Nanobody substitutions against an archaeal plasmid stabilization protein

The target was a plasmid stabilization system protein from Euryarchaeota, or possibly one domain of it. Its site consisted of a largely hydrophobic strand surface, bordered by glutamates and flanked by helices.

Target sequence: MTWEIILTPGAERDLKNLPKADGKRIVDELTGLANEPYPRSCVKKLKGHKSMPLYSYRVGQYRIIMTIEDNVMVLFIIEIGGRGKIYRKY

Starting nanobody (VHH) sequence: EVQLVESGGGVVQPGRSLRLSCAASGFSISSYGMHWVRQAPGKGLEWIGYINTAGLAIYNPSLKSLVTISRDDSTNTLYLQMNSLRAEDTAIYYCAKHAEPNPTIIFVGELGYWGKGTLVTVSS

Predicted structure:
């Protein structure tokens, strides 16, 4: 059973604003993550989000912020951005 | 021919509840993932949630406590229950169908078929 990945419209806009090669690499990495039996082991839990746990996944200089819905095997992509921008916000 | 028709919108007071319907034809709603998406005036699209082919609902984390998505396979109808409505919930609400039954990556802005939307106005 494989995981599904859902990009919000905001995350989709983030992806479209990147150079095309970087966007393609991120999509390829997310596809690989969706095929992992335990994607949770591949991501880093972010502190300070007790009521809505958030996780990050690194692709080069970019960070991908997500939630994980184990019961339905879904990774929900909230934001994609460069390391500095993401760390200021999260 | 795939058609999606939203209904149930209107003017409602803050704090009240509202249930929206999405009548589907041309396909079985149990065979595809079904989404609710909204767009407030002057804002971008906001994804509300998704019900998968197994009937399990996934929600935007920021809306999770306020909404419930369900479906009735016998009437081929998708529902959105919204509780404790606030002025910021004023929006056009759309239902949408995946183009494919089991995509690995879902781009909410590129869902296959969309309804025309139903307007919800939360106003005293």

Residues were numbered sequentially along each chain, without an antibody numbering scheme. All structures and changes in binding were predicted by computer, and none was measured experimentally.

In the starting model, binder CDR3 residues T104, I106 and V108 formed backbone hydrogen bonds with target I5 and L7, like one strand paired with another. CDR2 and the nearby framework covered target I6, V72, V74 and F76. Each trial was built on the current lead, initially this design, and compared with it. Substitutions were carried forward only when the predicted effect was positive.

Trial 1 made Y50R/N52I/P103Y. Binder Y50 had hydrogen bonded to target E4 and rested against I6, while binder N52 had no steady partner and P103 only grazed target E4. The predicted effect was negative. The variant could not be placed reliably on the target, so its contacts were unknown. Losing the tyrosine's ring and hydroxyl was one plausible cause.

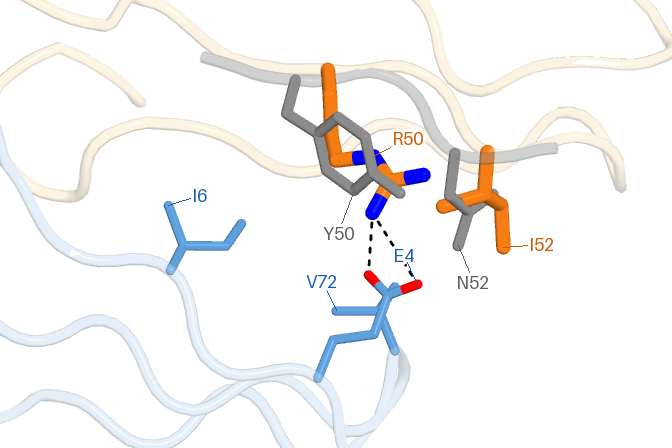
Y50R/N52I near target E4, I6 and V72, with old side chains in gray, new ones in orange and target residues in blue. In every panel, a dashed line is a polar contact in that particular model; a bond that most other predictions lack is treated as absent in the text.

Trial 2 introduced A57T/I58L/G109N. In CDR2, A57 had brushed target V72 and I58 had lain against target V72 and V74. In CDR3, G109 had made a backbone hydrogen bond to target E12. The predicted effect was positive, and this variant became the current lead.

Binder N109 kept the backbone bond, added another hydrogen bond to target E12 and packed against P9 and E12. Binder L58 extended its reach to target E69, while T57 stayed peripheral. These gains probably outweighed the loss of some framework contacts, including a salt bridge from binder K64 to target E69, though no single substitution could be credited.

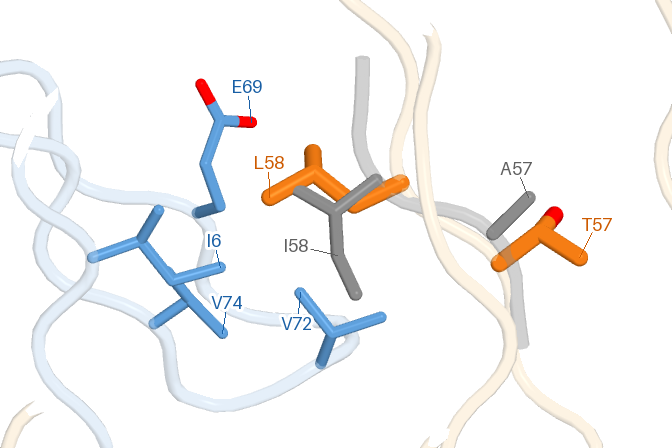
I58L/A57T beside target I6, E69, V72 and V74.

Trial 3 altered CDR3 with I105F/F107Q/E110Y. In the current lead, I105 touched target I5 and T31, F107 sat against target L7, E12 and L15, and E110 formed a salt bridge with target K16 while lying near the like-charged E12. The predicted effect was strongly negative. Binder F105 reached further, to target L7, V27 and L30, but Q107 retained only target E12, and Y110 replaced the salt bridge with a hydrogen bond. The extra packing apparently could not offset those losses.

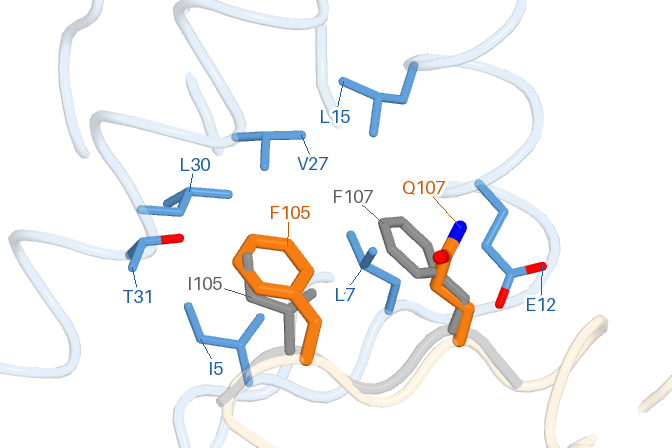
I105F/F107Q among target I5, L7, E12, L15, V27, L30 and T31.

In trial 4, F107D/E110M replaced the ring lying on target L7, E12 and L15 and the glutamate paired with target K16. This had a large negative predicted effect, and no dependable binding geometry emerged. A carboxylate facing two leucines would be costly to strip of water, and methionine could not preserve the salt bridge, so both may have contributed.

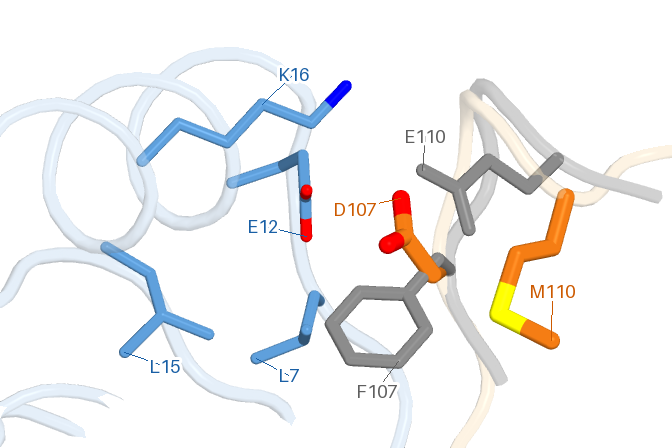
F107D/E110M with target L7, E12, L15 and K16.

Trial 5 tested T104V/I105V. Binder T104 had bonded to the backbone of target I5 and touched T31, and binder I105 had packed against both. The predicted effect came out negative. The backbone bond survived and V105 still met target I5, but neither valine reached target T31. This suggested that contact with the helix added something beyond strand pairing.

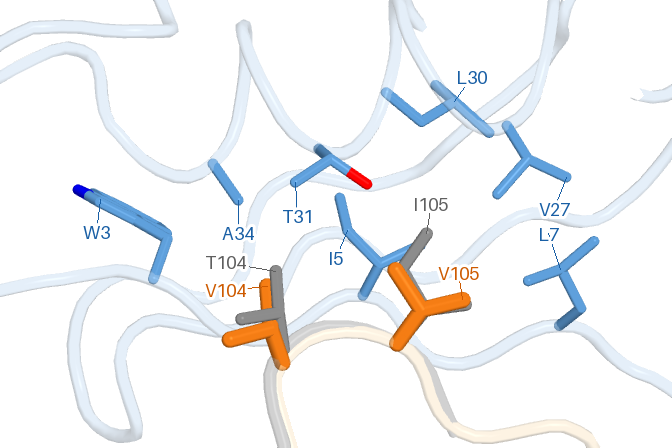
T104V/I105V with target I5, T31 and surrounding residues.

Trial 6 combined L56E/T104N/I106L. Binder L56 had leaned on target V72, and T104 had engaged target I5 and T31. Binder I106 had covered target I6 while bonding to the backbone of I5 and L7. Together they had a strongly negative predicted effect. With no trustworthy model of the complex, any explanation was tentative, but two β-branched residues, which favor extended strands, had been removed at once.

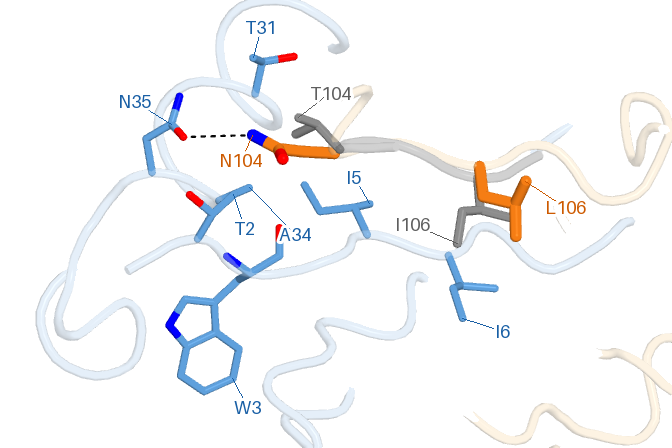
T104N/I106L near target W3, I5, I6 and T31.

Trial 7 applied Y50L/F107L/N109D. The tyrosine had contacted target E4, I6 and V74, the phenylalanine target L7, E12 and L15, and the asparagine target P9 and E12. The predicted effect was negative by a wide margin, and the binder's placement was uncertain. Removing two aromatic rings while bringing an acid toward target E12 could have weakened several parts of the interface.

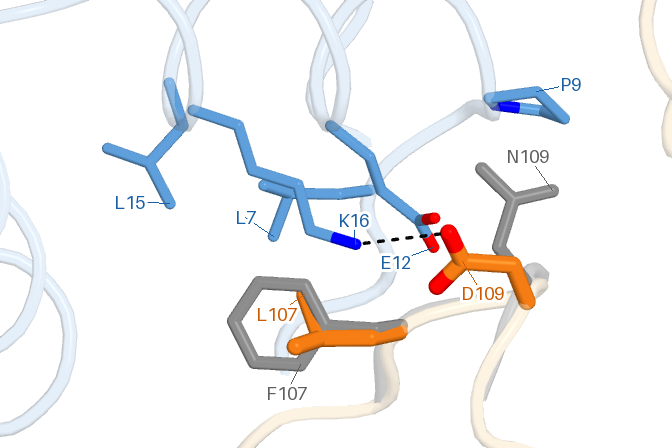
F107L/N109D beside target L7, P9, E12, L15 and K16.

Trial 8 used L56R/F107L/N109G, changing the leucine on target V72, the ring on target L7, E12 and L15, and the asparagine on target P9 and E12. A negative predicted effect followed. Binder R56 only skimmed target N71 and V72, L107 fell short of target L15, and G109 kept just its backbone bond to target E12. Each position gave up some packing, so the cost may have been shared.

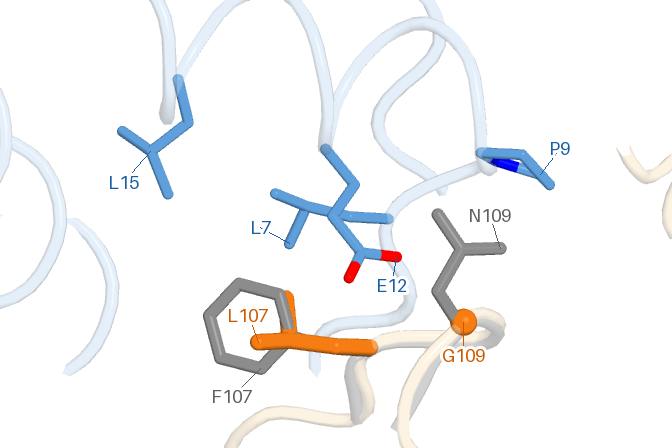
F107L/N109G with target L7, P9, E12 and L15.

Trial 9 made L58A/F107L. Binder L58 had spanned target E69, V72 and V74, and F107 had spanned target L7, E12 and L15. For this pair the predicted effect was negative. A58 held only target V74, L107 again missed target L15, and binder I105 lost its contact with target I5. Binder K64 regained its salt bridge to target E69 and Y50 packed against target E4, but these gains seemed insufficient to repay the lost hydrophobic contact.

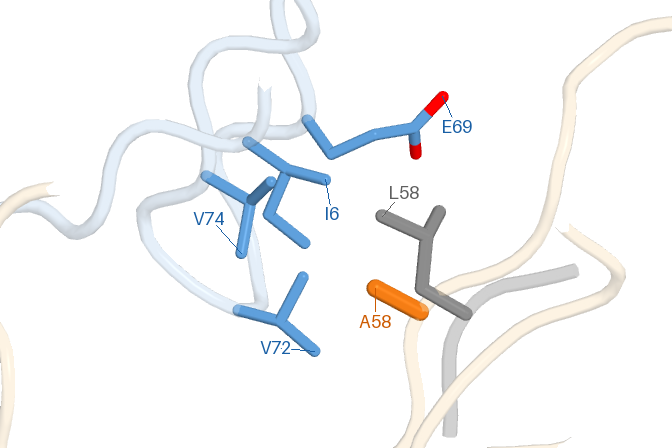
L58A near target I6, E69, V72 and V74.

Trial 10 placed I106E/V108Y in the paired stretch of CDR3. Both original residues had bonded to the target backbone, with I106 lying over target I6 and V108 against target P9. The predicted effect was sharply negative, and the complex was too uncertain to read contacts from. A charge over hydrophobic target I6 was a likely liability, and tyrosine may have been too bulky beside the proline.

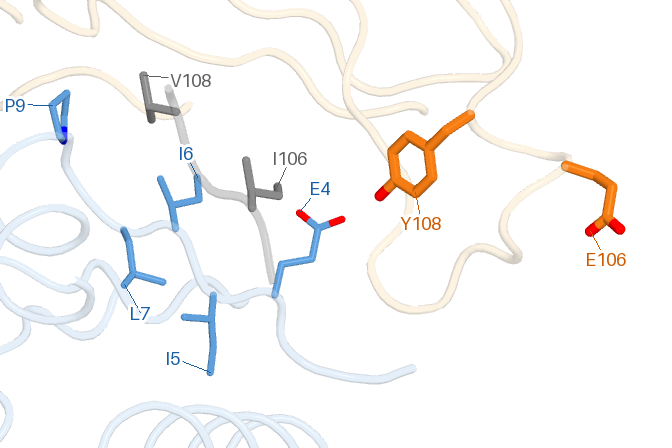
V108Y/I106E laid onto the earlier design's pose, with target E4, I5, I6, L7 and P9.

In trial 11, L56S/N109G shortened the leucine touching target V72 and removed the side chain engaging target P9 and E12. The predicted effect proved negative. Binder S56 made only glancing contact with target N71 and V72, and G109 was left with its backbone bond. As in trial 8, the result fitted a useful role for the asparagine, although position 56 had changed both times.

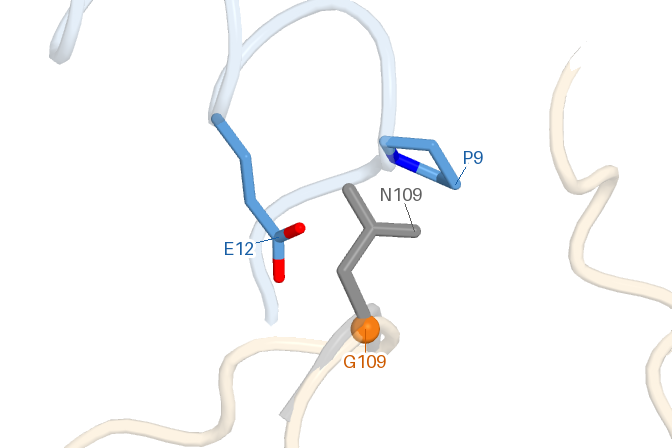
N109G beside target P9 and E12.

Trial 12 tested F107L/N109D, at the ring that had reached target L7, E12 and L15 and the amide that had met target P9 and E12. The predicted effect was large and negative. Binder L107 lost target L15. D109 kept its backbone bond but lost the other hydrogen bond and the contact with target P9, and set a negative charge beside target E12. Since F107L had accompanied milder declines in trials 8 and 9, exchanging a hydrogen bond donor for a repelling acid probably deepened this one.

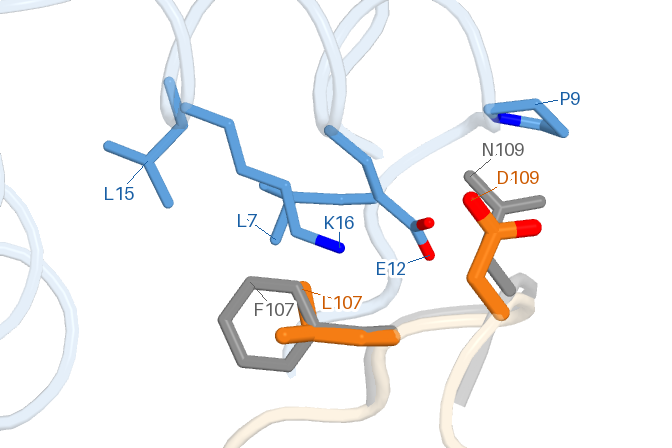
N109D/F107L among target L7, P9, E12, L15 and K16.

Trial 13 introduced I105D/I106Y. The first isoleucine had packed against target I5 and T31, and the second had covered target I6 while pairing with the strand. The result was a strongly negative predicted effect, with no reliable arrangement of the two proteins. Aspartate was likely a poor match for target I5, and the larger tyrosine may have disturbed the pairing.

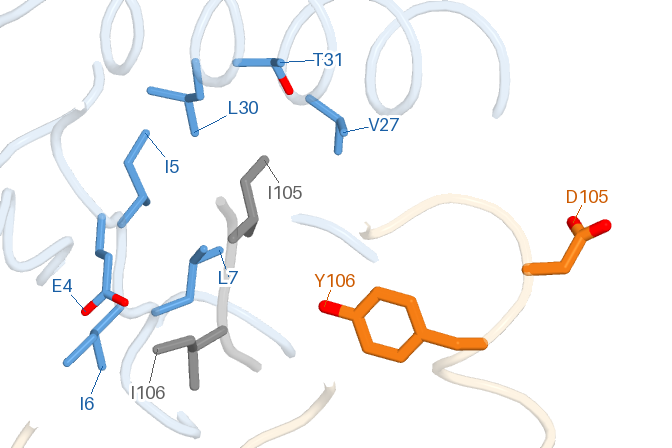
I106Y/I105D laid onto the earlier design's pose, near target I5, I6, L7 and T31.

Trial 14 made L56V/F107R, where the leucine had touched target V72 and the phenylalanine target L7, E12 and L15. Here the predicted effect was negative. V56 still met target V72, and R107 packed against target L7 and formed a salt bridge with E12. Binder I105 also gained target L7, but the contact with target L15 and the bridge from binder E110 to target K16 disappeared. Arginine's long chain and complementary charge may have partly replaced the ring.

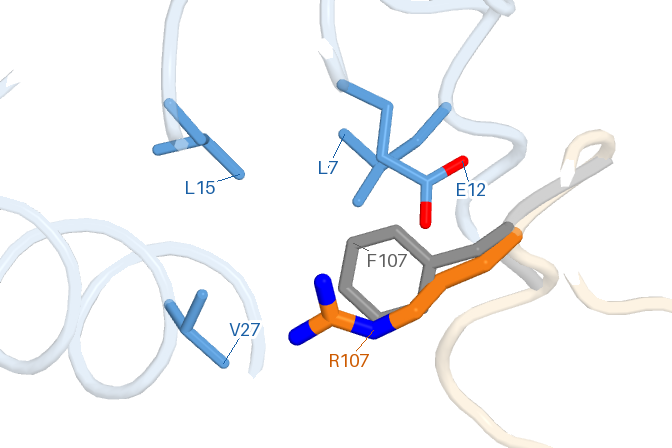
F107R with target L7, E12, L15 and V27.

Trial 15 combined L58D/I106L/F107I. The original side chains had covered, in turn, target E69, V72 and V74, target I6, and target L7, E12 and L15. The predicted effect was heavily negative, and new contacts could not be assigned with confidence. An aspartate facing two valines and a glutamate was the most obvious mismatch, though the altered shapes in CDR3 could also have mattered.

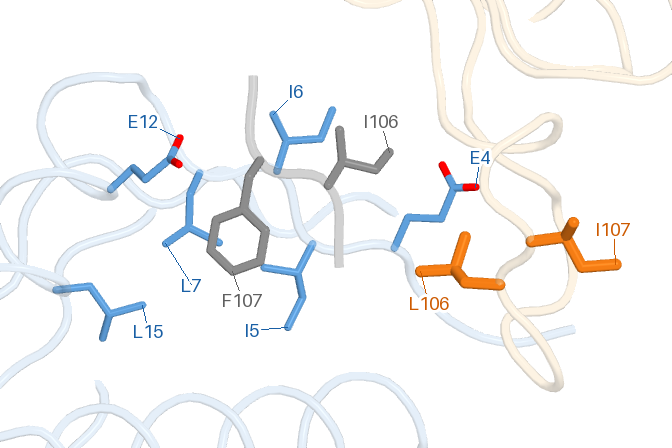
I106L/F107I laid onto the earlier design's pose, near target I6, L7, E12 and L15.

Trial 16 applied L56D/I105L. Binder L56 had rested on target V72, and I105 on target I5 and T31. The pair gave a strongly negative predicted effect. Both new residues kept the same partners, so the contacts did not explain the result. A charge against valine, or a poorer strand fit for leucine, remained possibilities.

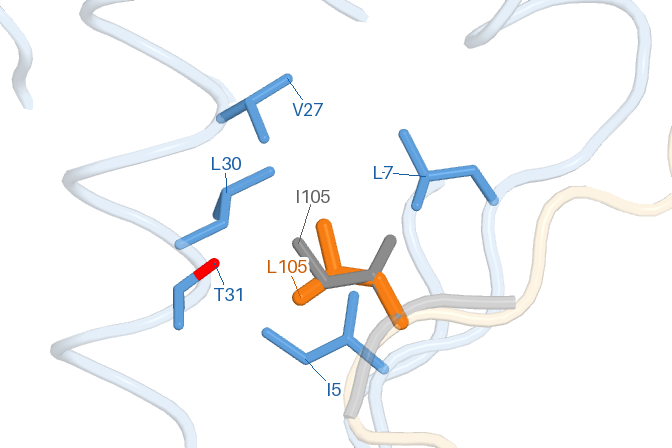
I105L among target I5, L7, V27, L30 and T31.

Trial 17 tested H98E/V108I. Binder H98 had made no consistent target contact, while V108 had bonded to the backbone of target L7 and touched P9. The predicted effect was strongly positive, and both substitutions passed into the current lead. I108 packed against target I6 as well as P9, although the backbone bond at this position was no longer seen. Binder E98 lay near target E4, a like-charge pairing that offered no evident benefit. Fuller hydrophobic coverage by isoleucine was the easier explanation, but neither substitution was tested alone.

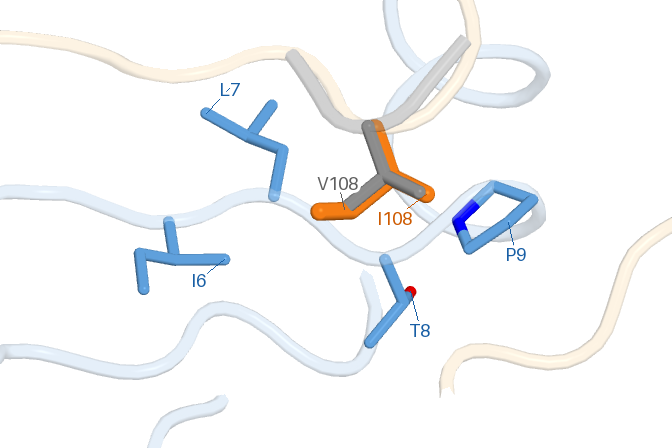
V108I beside target I6, L7, T8 and P9.

Trial 18 introduced T57L/F107Q/N109F. Binder T57 had lightly touched target N71 and V72, F107 had lain on target L7, E12 and L15, and N109 had engaged target P9 and E12. The predicted effect was strongly negative. The binder shifted, leaving L57 without a steady partner, Q107 grazing target E4 and I5, and F109 on target I6, which binder I108 no longer reached. Losing both contacts with the helix around target E12 probably let CDR3 slip out of place.

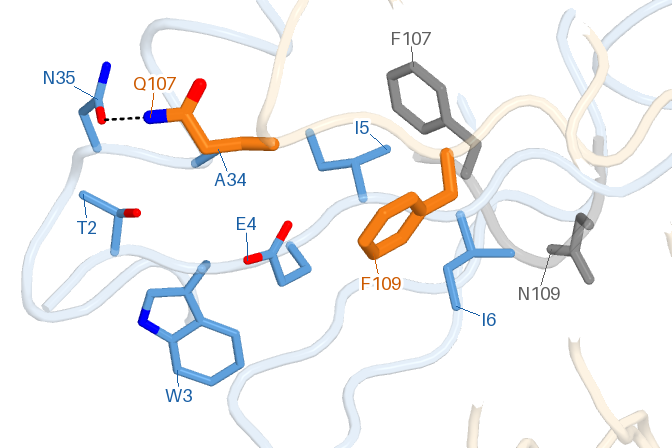
F107Q/N109F with the old binder laid onto the variant's pose, near target W3, E4, I5 and I6.

The best design overall came from trial 17 and carried A57T/I58L/H98E/V108I/G109N. Relative to the start, the combined predicted effect was strongly positive.

Final nanobody sequence: EVQLVESGGGVVQPGRSLRLSCAASGFSISSYGMHWVRQAPGKGLEWIGYINTAGLTLYNPSLKSLVTISRDDSTNTLYLQMNSLRAEDTAIYYCAKEAEPNPTIIFINELGYWGKGTLVTVSS

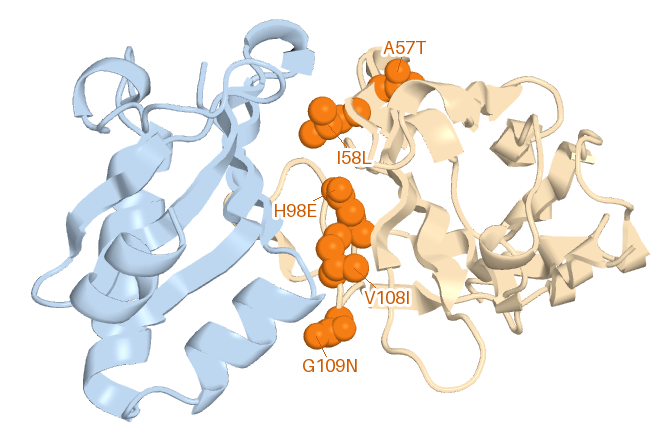
The whole final complex, with the target in pale blue, the binder in pale orange and side chains that differ from the start as orange spheres.

Because substitutions always came in groups, preferences at individual positions were inferences. The predictions favored a CDR3 that paired with the target backbone at I5 and L7 and presented β-branched side chains: binder T104 and I105 toward target I5 and T31, I106 over target I6, and I108 across target I6 and P9. At the adjoining helix, they favored an aromatic F107 large enough to reach target L7 and L15, a neutral hydrogen bond donor such as N109 for target E12, and an acidic E110 for target K16. In CDR2, the preferred pattern was Y50 against target E4 and I6, with leucines at 56 and 58 and the latter covering target V72 and V74.

The predictions disfavored variants that shortened these hydrophobic side chains, replaced the ring at binder position 107, or exchanged the isoleucines at 105 and 106, even for leucine. Acidic residues were compatible with binder positions 98 and 110, but every variant that put one at 56, 58, 105, 106, 107 or 109, facing the target's hydrophobic surface or E12, showed a large loss in predicted binding.